Researcher: The target is a bacterial mannose-6-phosphate isomerase, with this sequence: MLVRDEERSQPVERESFRGGEGKIYVSYFLNEERDEPGALRVMRITIPPGSSIGYHQHVGEEEVYLILKGRGEVNDNGEISEVKSGDMVLTRSGFYHGIRNIGDEPLELFAMVSKV

The starting design is a 94-residue minibinder: SISMKRAARRFIRYLLRRIRRYLRENADDDDDAGVEFRRAARRQRRALRRVLRRVRQVDDDDDNDDLFERFFFEAMGIFMEFRRVERATRAARR

Structure prediction before any mutation:
């Protein structure tokens, strides 16, 4: 199956996402119903300067962030690290993460959440 | 760019790890359905390995970023096919 970037949904604004700061914008390549075994959500996320996805836990699922542009600060179960284009962050079931834009340009990332 | 090539490579390697985990966890399922599910998963693993080889062969020039994006999305499509196998396995075990 071919997936194309231009076929993603129109961006949806999310305010205080997962208890974070400001607004973020989410476009879905795929957004399957959460009640299905192995459900998959595939997204492109834009986090403006000063905005964030709040620190939260994944349960019964895992999430990959793949950084495309910008500079971010990841909180990986209490460990704070800077991330940039090309970096990947994997949060397995039972673990926590959050990410904040620490730059002056949009932080863009690809995210995939999959039930496990 | 170096960043886009790296991103594509890392993502594909993560997807391969997911398929390898599935194969390990289901290695002992000897009925006809289990054998066929593993065969399907191995087909998707081979396809992802081919995409990874292509990513490795393309230099990291910024002019190739569209190509790295195409590889990234090709890999995603392959993984979505694999996920149908994973879902069928879970359904069969219930």
């Amino acid at each position: 199956m071919l997936v194309r970037d231009e076929e993603r949904s129109q961006p949806v604004e999310r305010e205080s996402f997962r208890g974070g700061e400001g607004k973020i914008y989410v476009s879905y390549f795929l957004n399957e119903e959460r009640d299905e075994p192995g459900a998959l959500r595939v997204m492109r996320i834009t986090i403006p300067p000063g905005s964030s996805i709040g620190y939260h836990q994944h349960v019964g699922e895992e999430e990959v962030y793949l950084i495309l542009k910008g500079r971010g600060e990841v909180n990986d179960n209490g460990e704070i690290s800077e991330v940039k284009s090309g970096d990947m962050v994997l949060t397995r079931s039972g673990f926590y993460h959050g990410i904040r834009n620490i730059g002056d340009e949009p932080l863009e990332l690809f995210a995939m959440v999959s039930k496990v | 760019s170096i960043s886009m090539k790296r991103a594509a490579r890392r993502f594909i390697r993560y997807l391969l790890r997911r398929i390898r985990r599935y194969l390990r966890e289901n290695a002992d399922d000897d009925d006809d359905a289990g054998v066929e599910f593993r065969r399907a998963a191995r087909r998707q693993r081979r396809a992802l390995r081919r995409v990874l080889r292509r990513v490795r062969q393309v230099d990291d020039d910024d002019d190739n970023d569209d190509l790295f994006e195409r590889f990234f999305f090709e890999a995603m499509g392959i993984f979505m096919e694999f996920r149908r196998v994973e879902r069928a396995t879970r359904a069969a075990r219930r």

Where does it sit?

Modeller: Its first and third helices lie across the target's strands, covering a hydrophobic patch that includes V42, V64, L66, F110 and M112. Around the patch, binder arginines meet the target's acidic E32, E36, E62 and D87. Nothing here was measured; every structure and outcome comes from a predictive model.

Researcher: What does M76→Q + E81→Y do? In helix 3, M76 rests on target V3, V42, F110 and M112, while E81 grazes target M1.

Modeller: The candidate scores below the start. Q76 keeps only target V42, and Y81 finds no partner. A polar amide probably suits this hydrophobic patch poorly, though the two changes aren't separated.

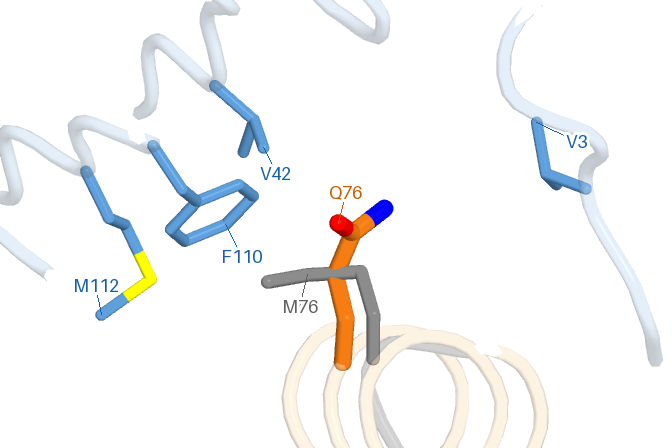
M76→Q beside target V3, V42, F110 and M112, with the old side chain gray, the new one orange and target residues blue. Throughout, dashed lines are the polar contacts of just the one model drawn; the discussion ignores those that don't recur across predictions.

Researcher: And Y14→L + E81→R? Y14, in helix 1, hydrogen-bonds to target E62 and lies against V64, M88, L90 and M112.

Modeller: That is a large predicted loss, and the binder can't be placed reliably. Leucine lacks tyrosine's reach and hydroxyl, which may matter, but R81 could contribute too.

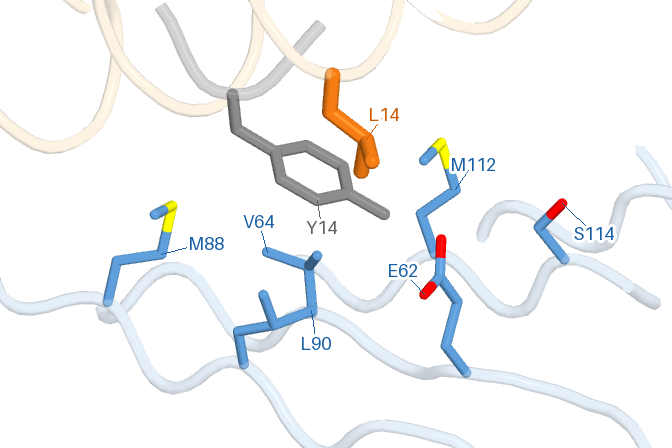
Y14→L with target E62, V64, M88, L90 and M112.

Researcher: What about R6→S + R10→W in helix 1? R6 brushes target G86; R10 bonds to that glycine's backbone and forms a salt bridge with target D87.

Modeller: It scores far below the start. S6 has no lasting contact, and W10 leans on target M88. That packing seems a poor exchange for arginine's polar bonds.

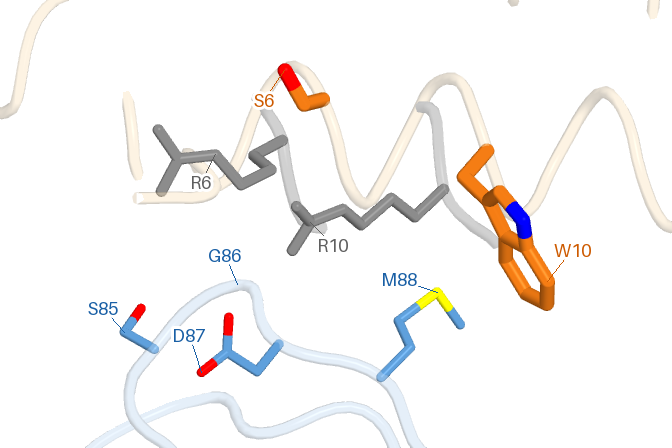
R6→S + R10→W near target S85, G86, D87 and M88.

Researcher: How does R6→E + A7→V fare? R6 is peripheral, while its neighbour A7 touches target L66 and G86.

Modeller: It is a predicted gain and becomes the working design. E6 has no partner, but V7 meets target L66 and F110. The binder resettles, with its I2 against target L68 and making backbone hydrogen bonds to L68 and S85. Valine plausibly fills the hydrophobic space better, although E6 may play a part.

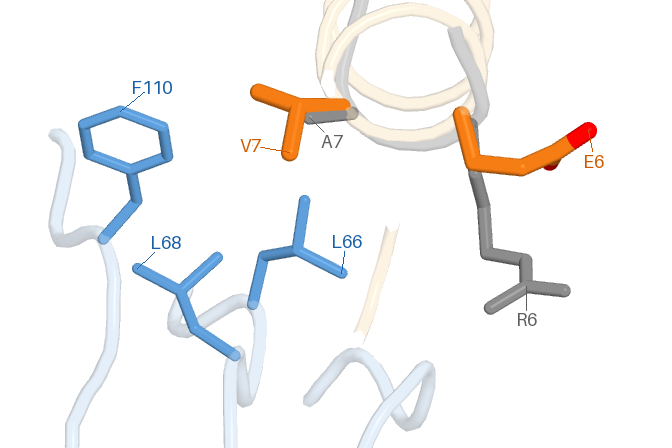
R6→E + A7→V by target L66, L68 and F110, with the old binder superimposed on the new pose.

Researcher: Take D31→T + E86→V. Binder D31 is in a loop without regular target contact, and E86 in helix 3 just reaches target K115.

Modeller: This is superior by the score, so both changes join the working design. Neither new residue engages the target. Binder E69, F72 and F73 gain contacts with target F29, V42 and L30 respectively, while some other packing disappears. The contacts don't readily explain the gain.

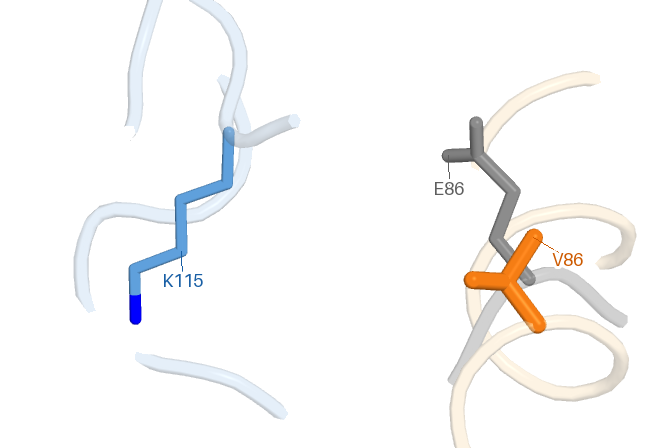
E86→V beside target K115.

Researcher: What happens with R18→K + F73→L? R18, in helix 1, pairs with target E62 and hydrogen-bonds to S114 and the K115 backbone. F73, in helix 3, covers target L2, F29 and L30.

Modeller: The pair is predicted to be strongly deleterious. K18 retains the polar bonds but no longer lies against target E62, and L73 reaches only target L2. Reduced packing at either position could be responsible.

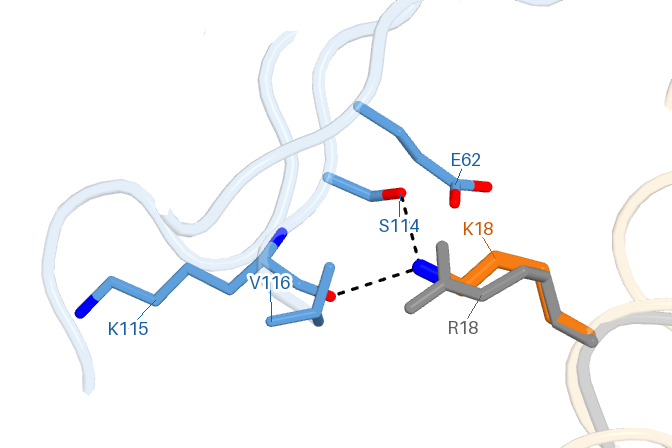
R18→K with target E62, S114, K115 and V116.

Researcher: And M76→V + R83→V in helix 3? M76 now touches target L30, L40 and M112. R83 pairs with target E36 and bonds to the K115 and V116 backbone.

Modeller: It scores below the working design. V76 contacts only target L2, and V83 skims A39. Valine is probably too short to replace methionine, and it cannot make arginine's side-chain bonds.

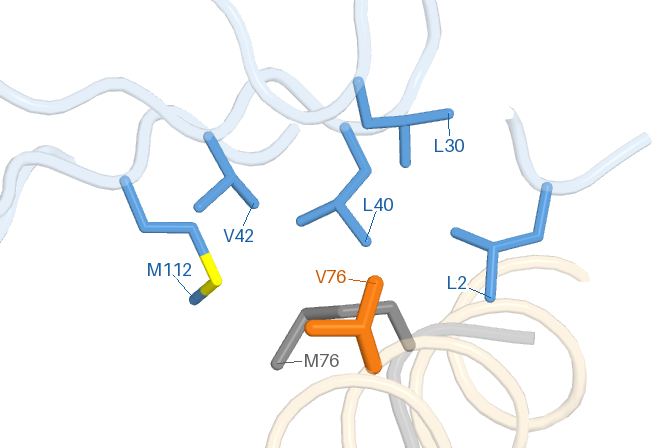
M76→V among target L2, L30, L40, V42 and M112.

Researcher: What of R10→H + R21→K? R10 lies along target L66 and G86, bonding to the latter's backbone. R21, further along helix 1, pairs with target E62 close to the like-charged R92.

Modeller: A large loss is predicted. H10 only brushes target G86 and M88, and K21 disengages. Arginine's length may matter at either position.

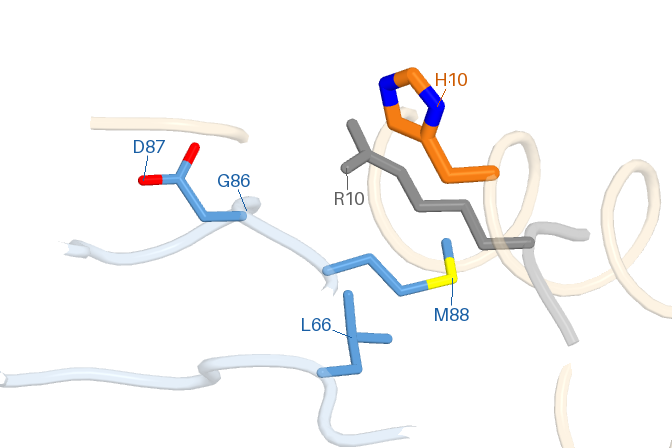
R10→H near target L66, G86, D87 and M88.

Researcher: Consider M4→R + R83→V. M4, early in helix 1, has no stable contact; R83 holds target E36, K115 and V116.

Modeller: This candidate is far inferior by the score. The new arginine hydrogen-bonds to target S85 and V83 touches L40, but the binder moves and its I2 leaves target L66 and L68. The new contacts apparently don't compensate for those lost.

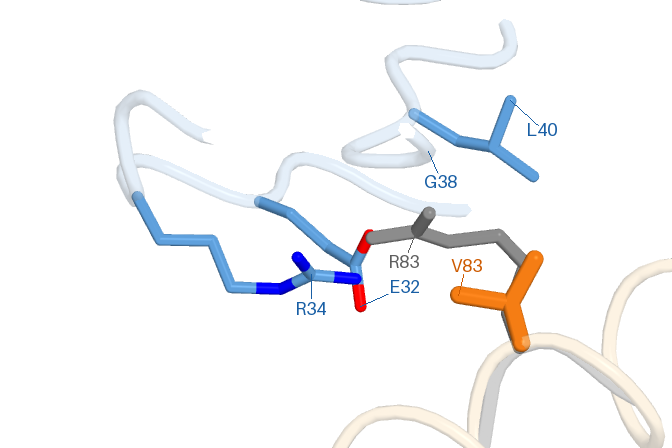
R83→V with target E32, R34, G38 and L40, the old binder overlaid on the new pose.

Researcher: How about V7→Q + F73→L? V7 sits on target L66 and F110, and F73 on target L2, F29 and L30.

Modeller: It scores far below the working design, with no dependable placement to read contacts from. Disturbing hydrophobic packing on both helices is a possible cause.

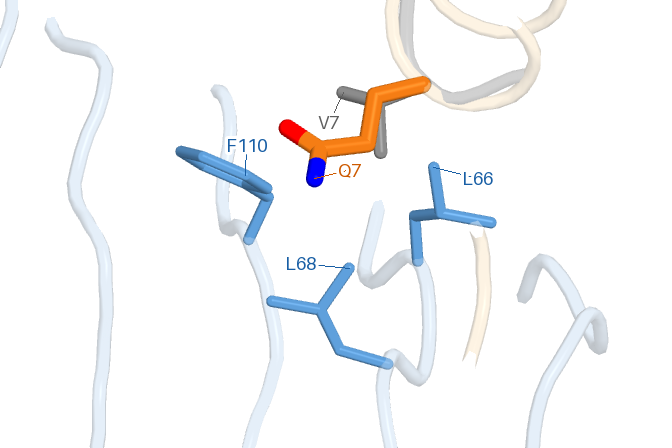
V7→Q by target L66, L68 and F110, with the candidate overlaid on the working design's pose.

Researcher: And V7→Q + R87→Q? Binder R87, in helix 3, forms a salt bridge with target E36.

Modeller: The predicted loss is large. Q87 loses contact, while Q7 bonds to the backbone of target G86 and M88. The binder is displaced, and its I2 gives up target L66 and L68. New hydrogen bonds seem unable to replace the earlier fit.

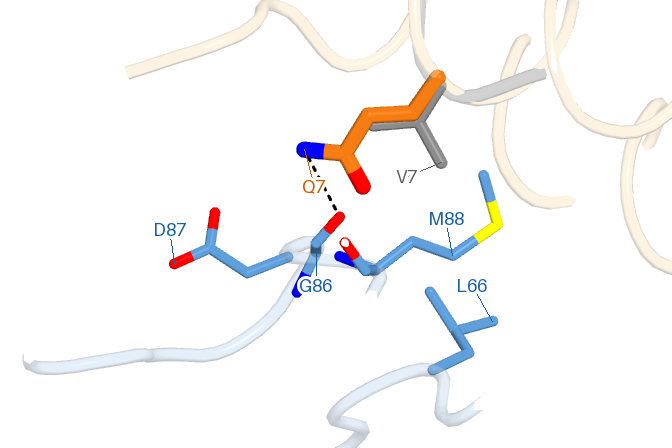
V7→Q with target L66, G86, D87 and M88, the old binder overlaid on the new pose.

Researcher: What about S3→A + V7→Q? S3, in the binder's opening loop, has no consistent partner.

Modeller: That too is predicted to be strongly deleterious. A3 meets target S85, Q7 only skirts I67, L68 and G86, and binder I2 is dislodged again. Every candidate with Q7 falls sharply, suggesting that this position needs a nonpolar side chain.

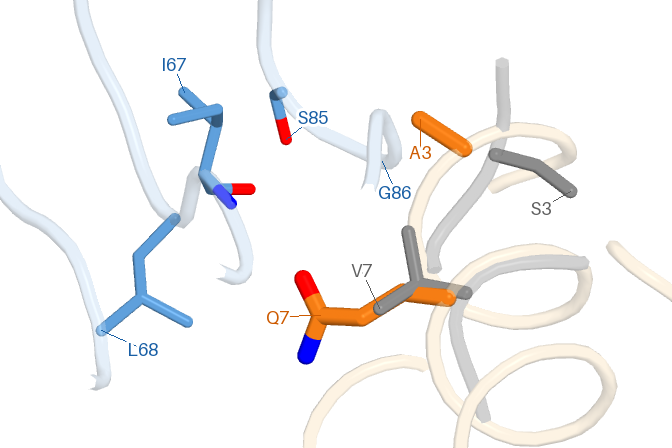
S3→A + V7→Q near target I67, L68, S85 and G86, the old binder overlaid on the new pose.

Researcher: How does R18→M + R90→Y compare? R18 links target E62, S114 and K115; R90, late in helix 3, bonds to the backbone of target V116.

Modeller: By the score it is much inferior. M18 grazes target E62 and S114, Y90 grazes P37, and the binder repositions. Methionine offers length without charge or hydrogen-bond donors, which probably accounts for part of the loss.

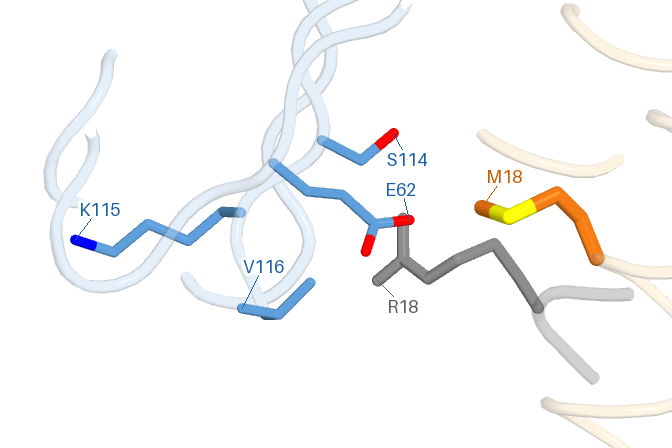
R18→M beside target E62, S114, K115 and V116.

Researcher: And I2→V + R18→N? Besides its backbone bonds, I2 nestles against target L66, L68, S85 and G86, while R18 has its network around target E62.

Modeller: It scores far lower. In an altered pose, V2 keeps only target S85, and N18 scarcely reaches E62. Both may be too short, but I2 also loses contacts in candidates that leave it unchanged, so valine's share is uncertain.

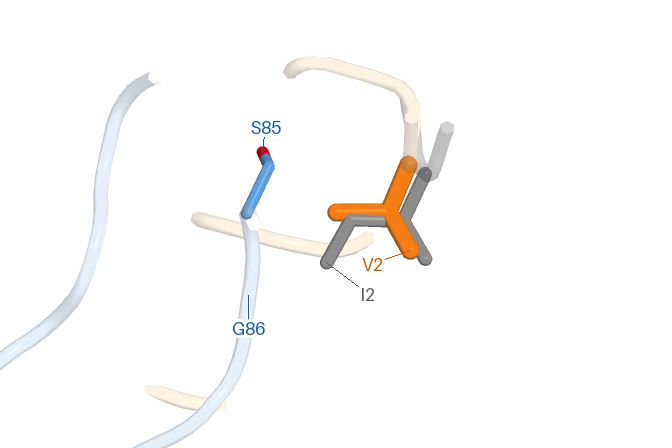
I2→V with target S85 and G86, the old binder overlaid on the new pose.

Researcher: What does R18→E + R87→I do? These arginines pair with target E62 and E36 respectively.

Modeller: It brings a large predicted loss. The binder moves, with E18 pairing with target R92 and I87 touching P37, G38 and V116. Repulsion from target E62 and the missing bridge to E36 could both contribute.

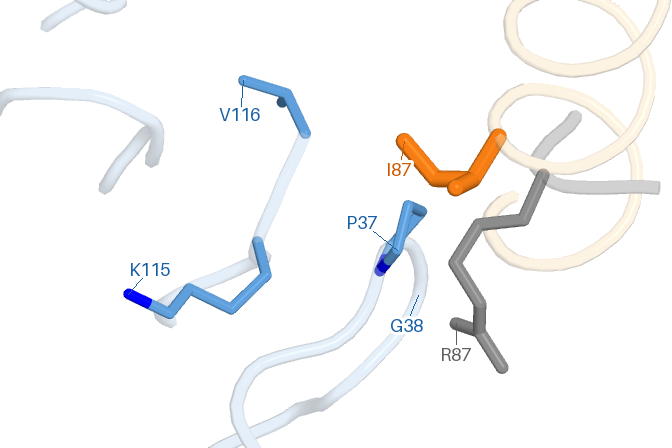
R87→I by target P37, G38, K115 and V116, the old binder overlaid on the new pose.

Researcher: And R18→K + R21→K? Both arginines form salt bridges with target E62.

Modeller: The candidate scores far below the working design. The binder shifts; K18 keeps its bridge but loses the bonds to target S114 and K115, and K21 is left unpaired near target R92. Charge alone seems insufficient here, perhaps because arginine's broad guanidinium group can serve several partners at once.

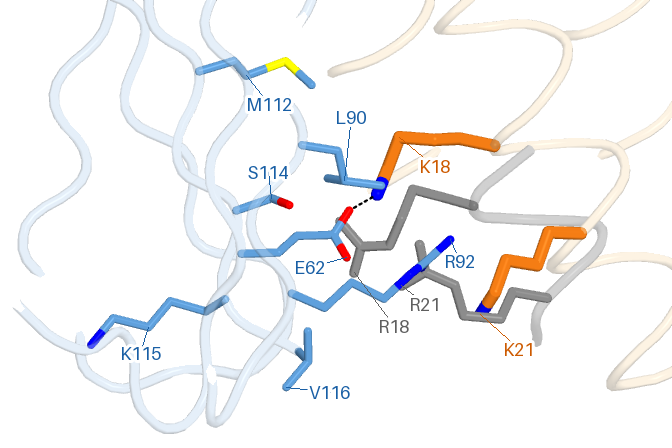
R18→K + R21→K with target E62, R92, S114 and K115.

Researcher: What about F79→M + R87→K in helix 3? F79 lightly touches target S114, and R87 lies against and pairs with target E36.

Modeller: They are predicted to be highly deleterious together. No trustworthy pose emerges, so contacts can't explain why such mild-looking changes cost so much.

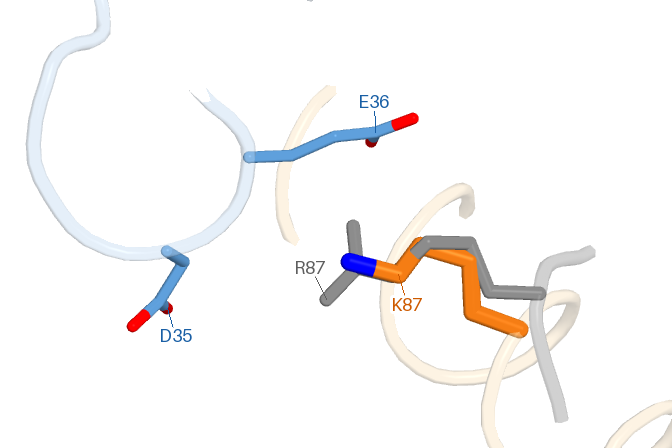
R87→K near target D35 and E36, with the candidate overlaid on the working design's pose.

Researcher: How does R18→K + D66→Q fare? R18 bonds to target E62, S114 and K115, whereas D66 in helix 3 has no regular partner.

Modeller: It is a large predicted loss. K18 retains target E62 and S114 but not the K115 backbone, which binder Y22 picks up; Q66 stays unengaged. Given the other K18 candidates, lysine looks an inadequate substitute, though it never appears alone.

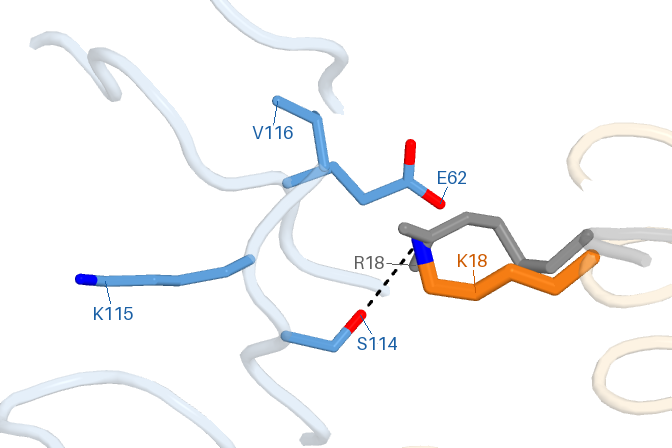
R18→K beside target E62, S114, K115 and V116.

Researcher: And V7→L + F72→W? V7 contacts target L66 and F110, while F72, in helix 3, rests on target V42.

Modeller: That is far inferior by the score, and the binder's placement is uncertain. Both residues remain hydrophobic but grow, so crowding at either site is plausible.

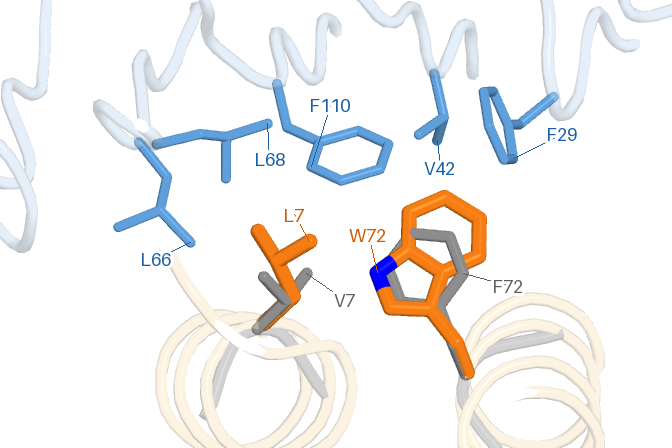
V7→L + F72→W among target F29, V42, L66, L68 and F110, with the candidate overlaid on the working design's pose.

Researcher: Which design is best overall?

Modeller: The one carrying R6→E + A7→V + D31→T + E86→V, which scores far above the start and has a confidently predicted interface: SISMKEVARRFIRYLLRRIRRYLRENADDDTDAGVEFRRAARRQRRALRRVLRRVRQVDDDDDNDDLFERFFFEAMGIFMEFRRVVRATRAARR

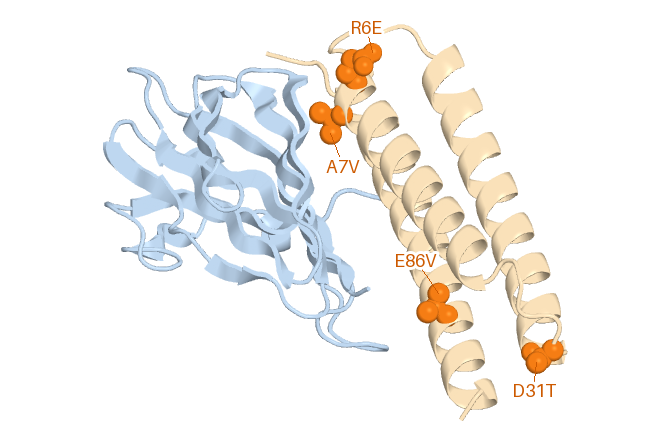
The final complex, with the target pale blue, the binder pale orange and side chains that differ from the start as orange spheres.

Researcher: So what does this target want from a binder?

Modeller: The predictions favor a closely fitted hydrophobic centre. Binder position 7 suits a compact nonpolar residue, valine, against target L66 and F110. The binder's aromatic F11, Y14, F72 and F73 and its long M76 cover the strands, with Y14 also bonding to target E62. At one edge, binder I2 adds packing and a backbone bond to target L68.

Around the rim they favor arginine: binder R10 at the backbone of target G86, R18 and R21 at target E62, and R83 and R87 at target E36. Because the changes come in pairs, individual roles are inferences, best supported for binder V7 and R18. On these predictions, avoid polar residues in the centre, shrinking or enlarging its fitted side chains, and replacing the rim arginines, even with lysine.